Client: The target is the PurS subunit of phosphoribosylformylglycinamidine synthase from a Deltaproteobacteria bacterium, possibly just one domain of it. The binder is a minibinder of 83 residues. I'll call the best design so far the template, and each trial is compared with it.
Target sequence: MKRSPSSRNDPDPSAKPTLRVEVRILPHPDLHHPEGETVRRALREFGLEGVEELFVGRLIVFTLQGESVAQARRRVEAICRSFLVNPVMETFTLSIEAVG
Starting binder sequence: MSLEEMIEKFAKKIKKAVKEFYKKRAGEDVDVEVKIDVKEKDGKLYLEVEFVINDSAGEKIYIIYGKFAPIDFKNFYDFIKKQ

The two are predicted to dock like this:
Amino acid sequence: MKRSPSSRNDPDPSAKPTLRVEVRILPHPDLHHPEGETVRRALREFGLEGVEELFVGRLIVFTLQGESVAQARRRVEAICRSFLVNPVMETFTLSIEAVG
Amino acid sequence: MSLEEMIEKFAKKIKKAVKEFYKKRAGEDVDVEVKIDVKEKDGKLYLEVEFVINDSAGEKIYIIYGKFAPIDFKNFYDFIKKQ
């Protein structure tokens, strides 16, 4: 049933590792960020002085199966740029690791 | 005190401040994950700080990024020693 007859052998797809994807979405650093200023002021009241900039963002976490890290990165980047992230107002970074 | 020890001490102060802030403003004890990286810009060192907050009421996750004052070693040390 399962055979690997050529030089381009893939592992069994049912055995592929799960990928954990983390998308960090932050406002552009050059834009006004009133929420960040509010949190910065509040943290100062609790003893954190010296904060120069503070950004409040989103973390989106999910898992993928059946593809390589490189394939996942390309696909998730496309989704971020076309749907999840407003490129005028926001930046994003991706972290992708095999788990499991 | 090594730079690594100073960064660890700073991370503890951040966790404490964020936990107290969240408890006072939202009435909850939260777990706070802090990641600190040292960056250089225009010949100055910065601490880039990421907070991830996982509150005890369930599935509320968000990130605060904090970028603190430019670090020279003395300025960072003075900040830690303030309390």
What is this protein, and what does the site look like?

Consultant: PurS is a small component of an enzyme in purine biosynthesis. The site combines a greasy helix face (V39, A42, L43, F46), a loop (G47 to V51) and strand residues, chiefly E52 to L59 and R24 to L26. Charge is sparse: R24 is positive, while E49, E52 and E53 are negative.

The binder meets it with two elements. Helix 1 lays I14, A17, E20, F21 and K24 against target F46 and its neighbors. Strand 3 runs beside a target strand, with backbone hydrogen bonds from I63, Y65 and K67. E50, on binder strand 2, forms a salt bridge with target R24.

These structures and verdicts all come from computation; nothing here has been measured in a lab.

Client: Start with helix 1. How would E20R change the interaction with the target?

Consultant: E20 packs on target F46. The mutation likely wouldn't change predicted binding, so the template stays as it is. R20 still packs on F46. Probably the carbon chain of either residue can cover that ring, leaving the charge at its end with little to do.

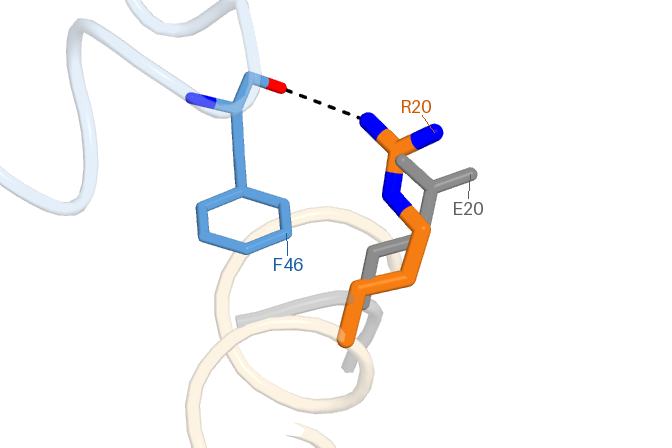
Close-up of E20R beside target F46, with the old side chain in gray, the new one in orange and the target in blue. Throughout, dashed lines are the polar contacts of just the one model drawn; the text counts only contacts that most of the models share.

Client: Quick question: does F79M make the binder bind the target better?

Consultant: F79 is on helix 2, where it packs on target E49. No, predicted binding stays about the same, and the template is kept. The model can't place M79 reliably, so its contacts are unclear. F79 has only one partner here, which may be why losing its ring costs little.

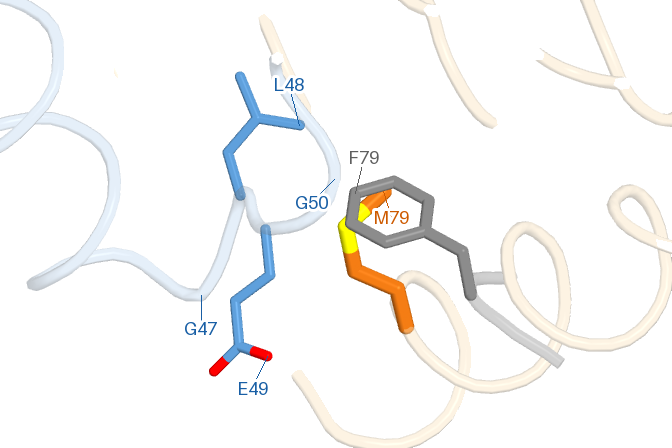
Close-up of F79M near target residues G47, L48, E49 and G50.

Client: Suppose R25K and I64V were introduced into the binder together. What would happen to its binding?

Consultant: R25, on helix 1, only grazes target A42. I64, on strand 3, packs on target L54. Probably little change at all is the prediction, and neither mutation is carried forward. K25 has no lasting contact, while V64 still packs on L54. Valine is also greasy, only slightly smaller, which would fit the result, though the pair was judged as a unit.

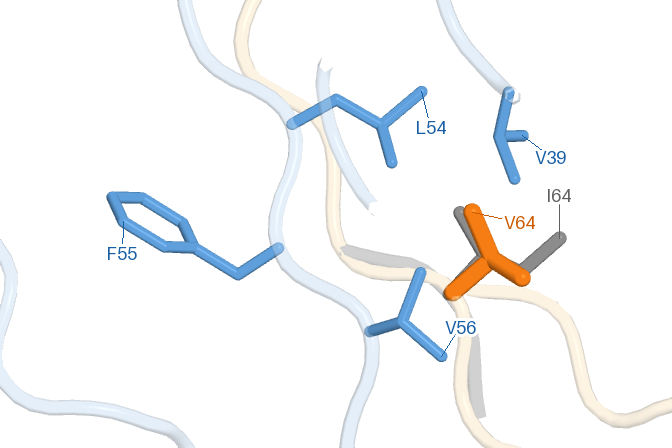
Close-up of I64V with target residues V39, L54, F55 and V56.

Client: What happens to affinity for the target when A17M is introduced into the binder?

Consultant: A17 is a small residue on helix 1, packing on target F46 and L48. Predicted affinity rises, so M17 joins the template. The longer side chain keeps both contacts and adds G47, although I14 loses its contact with L48. The likely reason is that methionine covers more of this greasy surface than alanine can.

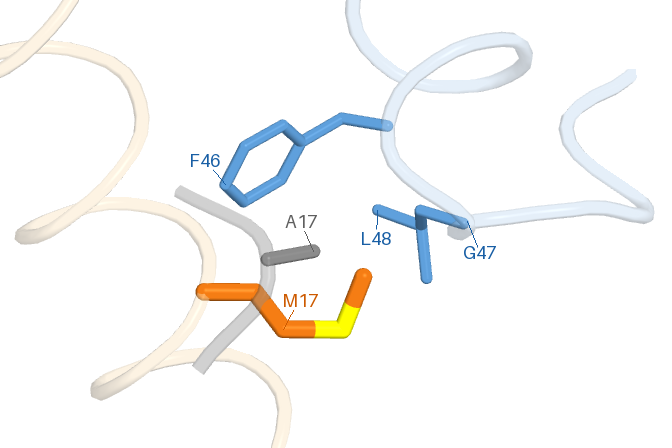
Close-up of A17M with target residues F46, G47 and L48.

Client: Back to position 20, now in the new template. Verdict on E20K?

Consultant: E20 still packs on target F46. Neutral, by prediction, and the template doesn't change. K20 packs on F46 as well, and I14 regains L48. As with arginine, reversing the charge seems to matter little where the main neighbor is an uncharged ring.

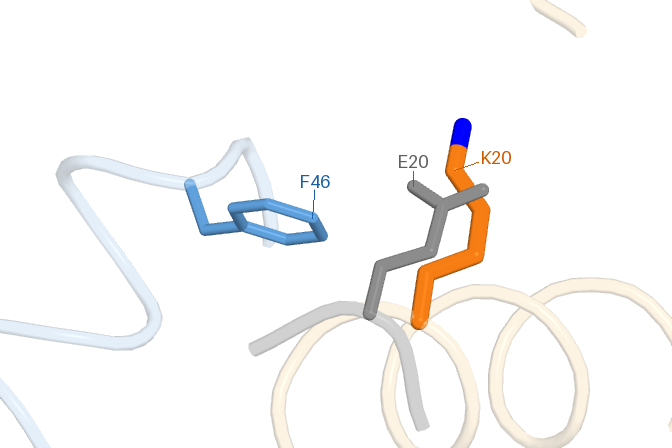
Close-up of E20K beside target F46.

Client: Claim: the G66M variant is a better binder than the template. Agree or disagree?

Consultant: G66 is on strand 3 and, having no side chain, makes only slight contact with target E53 and L54. Agree: it is predicted to bind far better, and M66 enters the template. M66 packs on L48, V51 and L54, and I14 again reaches L48. The gain probably comes from filling a greasy area that glycine leaves uncovered.

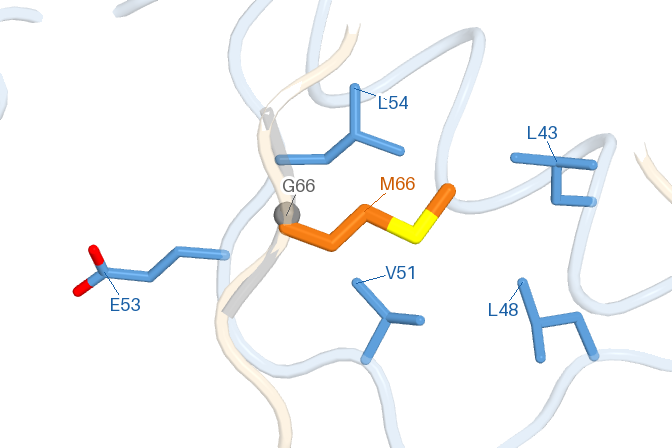
Close-up of G66M with target residues L43, L48, V51, E53 and L54.

Client: Next is the loop after strand 3. How would A69N change the interaction with the target?

Consultant: A69 makes a backbone hydrogen bond with target G50 and packs on E52. The mutation would weaken the interaction severely, according to the prediction, so A69 stays. Yet N69 keeps both contacts. Elsewhere M17 loses G47 and L48, and E20 loses F46, while F10, M17 and F79 pick up other contacts. The helix seems to have resettled, but the contacts don't explain so large a drop.

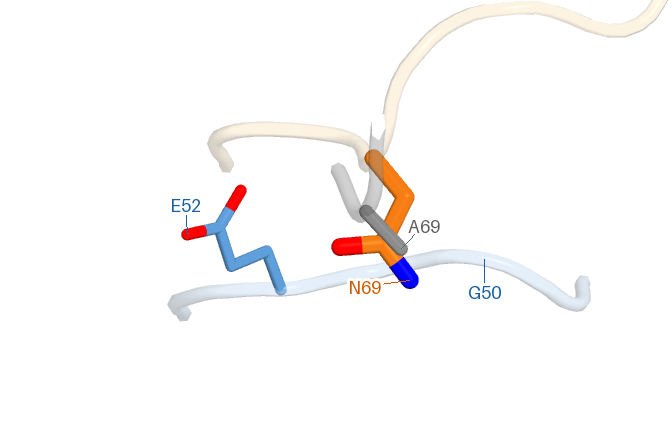
Close-up of A69N with target residues G50 and E52.

Client: Does the pair E50K and I63L make the binder bind the target better?

Consultant: E50 holds the salt bridge with target R24. I63, on strand 3, packs on R24, L26, G57, R58 and L59 and has a backbone hydrogen bond with G57. No, it is predicted to bind much worse, and the template is unchanged. K50 has no steady contact, and L63 keeps the hydrogen bond but loses R58 and L59. Swapping a negative charge for a positive one opposite R24 is a plausible cause, but the pair can't show how much each mutation contributes.

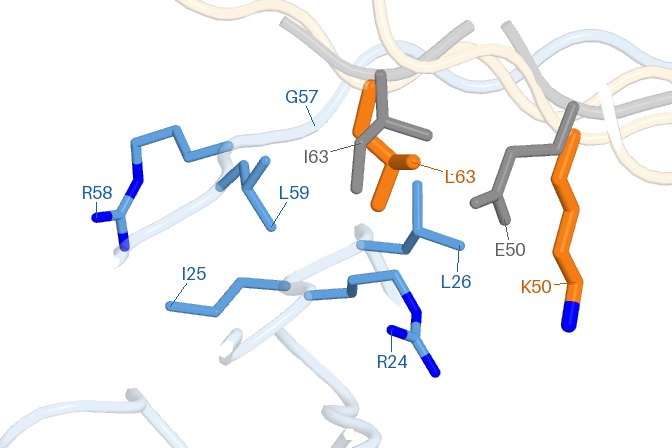
Close-up of I63L and E50K with target residues R24, I25, L26, G57, R58 and L59.

Client: Suppose E20K and I61L were introduced together. What would happen to binding?

Consultant: E20 packs on target F46, and I61, on strand 3, packs on L59. Binding would likely improve, the model says, and both mutations join the template. K20 still packs on F46. L61 keeps L59, adds V61 and gains a backbone hydrogen bond with L59. K67 also gains a salt bridge with E53, and the Q83 side chain a hydrogen bond to the backbone of E49. E20K was neutral alone in an earlier template, which points toward I61L, but I61L wasn't tried alone.

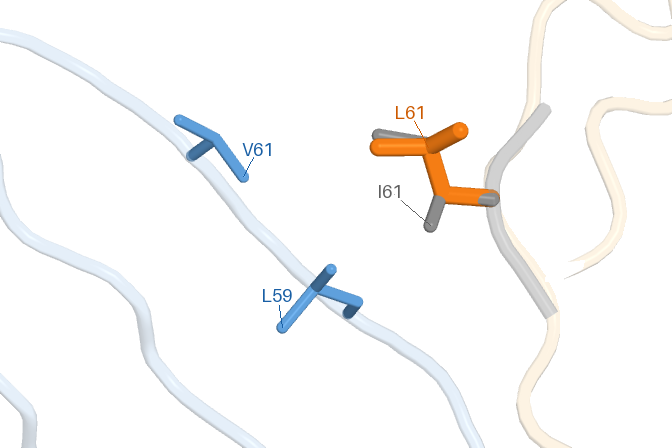
Close-up of I61L with target residues L59 and V61.

Client: What happens to affinity for the target when I14K and M66Y are introduced into the binder?

Consultant: I14 packs on target L48, and M66 on L48, V51 and L54. Predicted affinity falls steeply, so both original residues stay. Neither new side chain can be placed with confidence. A charged lysine suits greasy L48 poorly, which may be part of the story, but the two mutations can't be separated here.

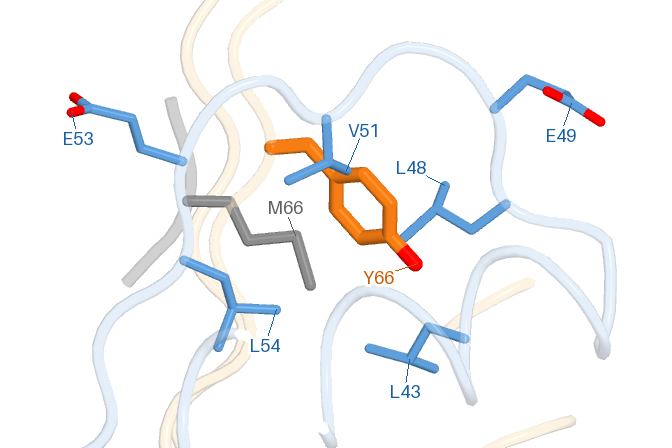
Close-up of M66Y, laid onto the earlier design's pose, with target residues L43, L48, E49, V51, E53 and L54.

Client: Now position 66 by itself. Verdict on M66G?

Consultant: M66 packs on target L48, V51 and L54. Detrimental, and heavily so in the prediction; M66 is kept. G66 merely skims E53 and L54. K24 loses F46, and the K67 salt bridge and Q83 hydrogen bond disappear too. Removing the side chain probably uncovers the greasy patch again, mirroring what G66M did in the other direction.

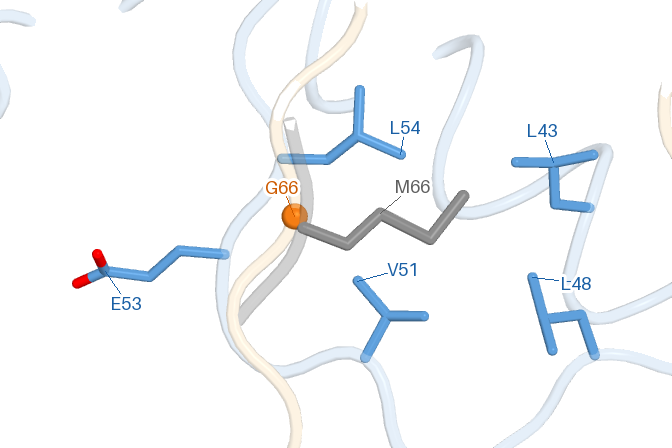
Close-up of M66G with target residues L43, L48, V51, E53 and L54.

Client: Claim: the K67Y variant is a better binder than the template. Agree or disagree?

Consultant: K67, on strand 3, has backbone hydrogen bonds with target E52 and E53, and its side chain forms a salt bridge with E53. Disagree; it is predicted to bind far worse, and K67 remains. Y67 keeps the backbone bonds and packs on E53 and F55, but it has no positive charge to offer E53. That lost charge pairing is the likeliest reason, though I63 and Q83 lose contacts as well.

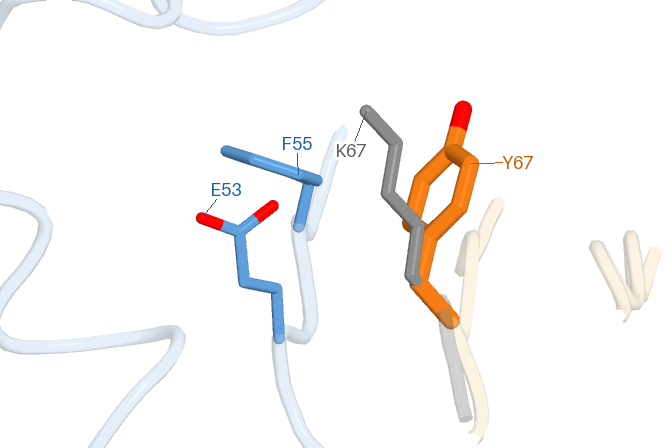
Close-up of K67Y with target residues E53 and F55.

Client: How would Y65H change the interaction with the target?

Consultant: Y65 packs on target F55 and shares a backbone hydrogen bond with it. The mutation likely wouldn't change predicted binding, and the template keeps Y65. H65 retains both contacts and adds L26. Histidine is also a flat aromatic, so it can probably stand in for tyrosine against F55.

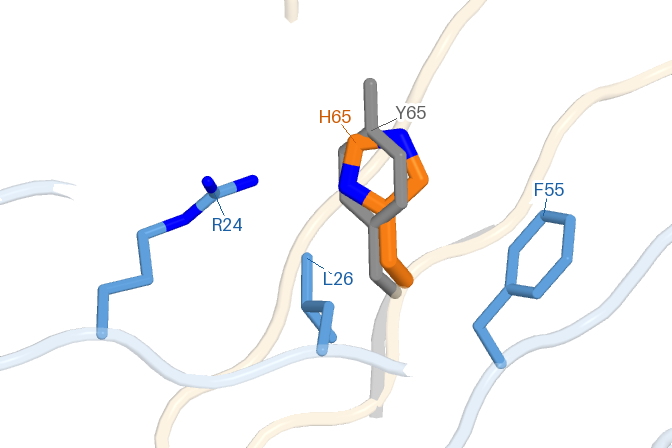
Close-up of Y65H with target residues R24, L26 and F55.

Client: Does K35D help the binder hold the target better?

Consultant: K35 is on strand 1 and has no steady target contact. No, predicted binding stays about the same, and K35 is kept. D35 has no steady contact either. Reversing a charge this far from the target probably has little to act on.

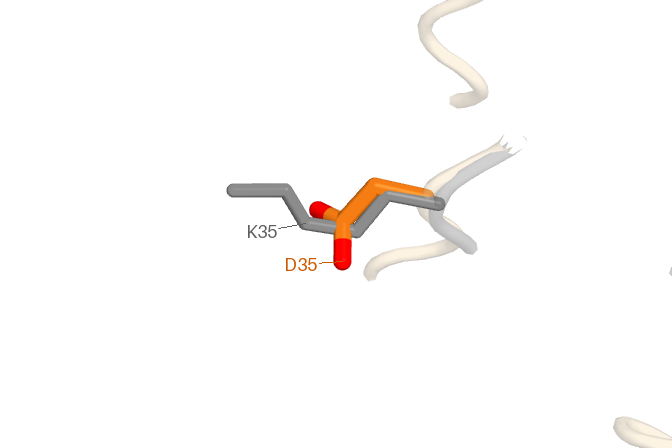
Close-up of K35D, where no target residue is close enough to be drawn.

Client: Suppose I63V were introduced into the binder. What would happen to its binding?

Consultant: I63 packs on target R24, L26, G57, R58 and L59, with its backbone bonded to G57. Binding would probably weaken, so I63 stays. V63 keeps the backbone bond, L26 and G57, but loses R24, R58 and L59. Valine is one carbon shorter, which likely leaves it short of those neighbors.

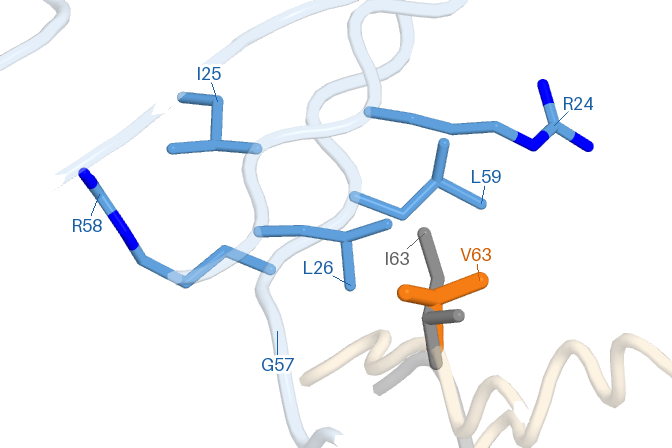
Close-up of I63V with target residues R24, I25, L26, G57, R58 and L59.

Client: What happens to affinity when A69E is introduced?

Consultant: A69 has its backbone hydrogen bond with target G50 and packs on E52. Affinity is expected to hold steady, and A69 stays in the template. E69 keeps both contacts and also packs on G50, while K67 no longer packs on E53. The surprise is that glutamate is tolerated near E52 when asparagine was not. Polarity alone therefore can't account for the A69N result.

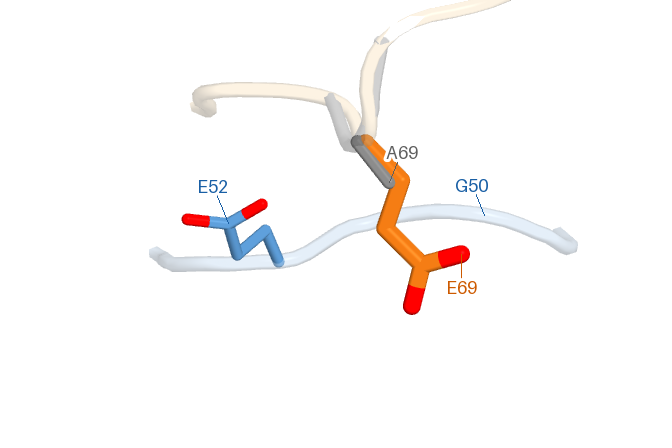
Close-up of A69E with target residues G50 and E52.

Client: Verdict on I64V combined with A69N?

Consultant: I64 packs on target L54, and A69 has the contacts just described. Detrimental, again by a wide margin in the prediction, and the template stands. V64 packs on L54 and V56, N69 keeps its contacts, and K67 loses its salt bridge with E53. A69N fell just as badly alone, while I64V was harmless alongside R25K, so suspicion falls on N69. The contacts still don't say why.

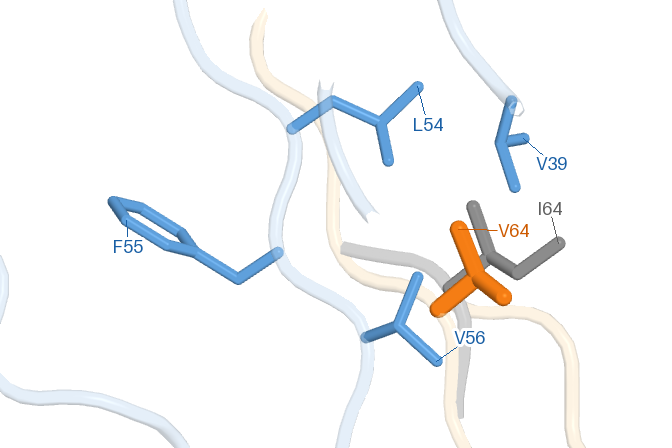
Close-up of I64V with target residues V39, L54, F55 and V56.

Client: That was the last trial. Which design comes out on top?

Consultant: The template from the E20K and I61L trial, which carries A17M, G66M, E20K and I61L. It is predicted to bind far better than the starting design.
Final binder sequence: MSLEEMIEKFAKKIKKMVKKFYKKRAGEDVDVEVKIDVKEKDGKLYLEVEFVINDSAGEKLYIIYMKFAPIDFKNFYDFIKKQ

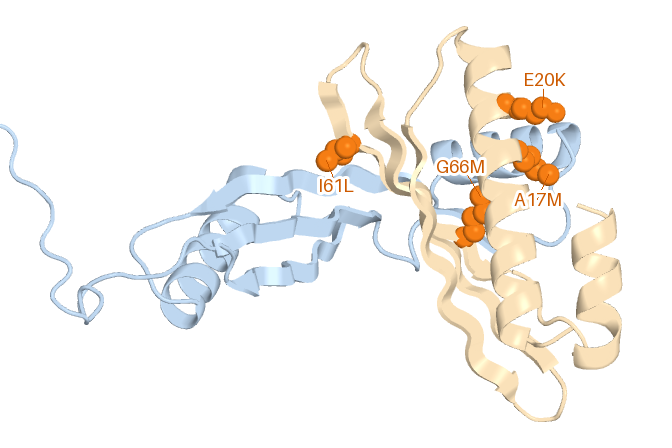
The whole final complex, with the target in pale blue, the binder in pale orange and the side chains that differ from the start as orange spheres.

Client: So what does this target want from a binder?

Consultant: The predictions favor greasy side chains with reach over the target's F46 to L54 region. Position 66 is the clearest case: methionine helps greatly over glycine, and going back costs as much. M17 does a similar job on the helix. Position 61 may prefer leucine, but that rests on a paired trial.

On strand 3, keep I63, since valine is weaker and leucine failed only in company with E50K. Keep K67 too, whose positive charge suits E53. E50 facing R24 and I14 on L48 look sensible, though neither was tested alone.

Some positions are forgiving. Position 20 accepts glutamate, arginine or lysine against F46, position 65 accepts tyrosine or histidine, and changes at 35 and 79 matter little. Position 64 seems content with valine.

What to avoid: a bare glycine at 66, loss of the positive charge at 67, and asparagine at 69, where alanine and glutamate are both fine. That last warning is an observation without an explanation.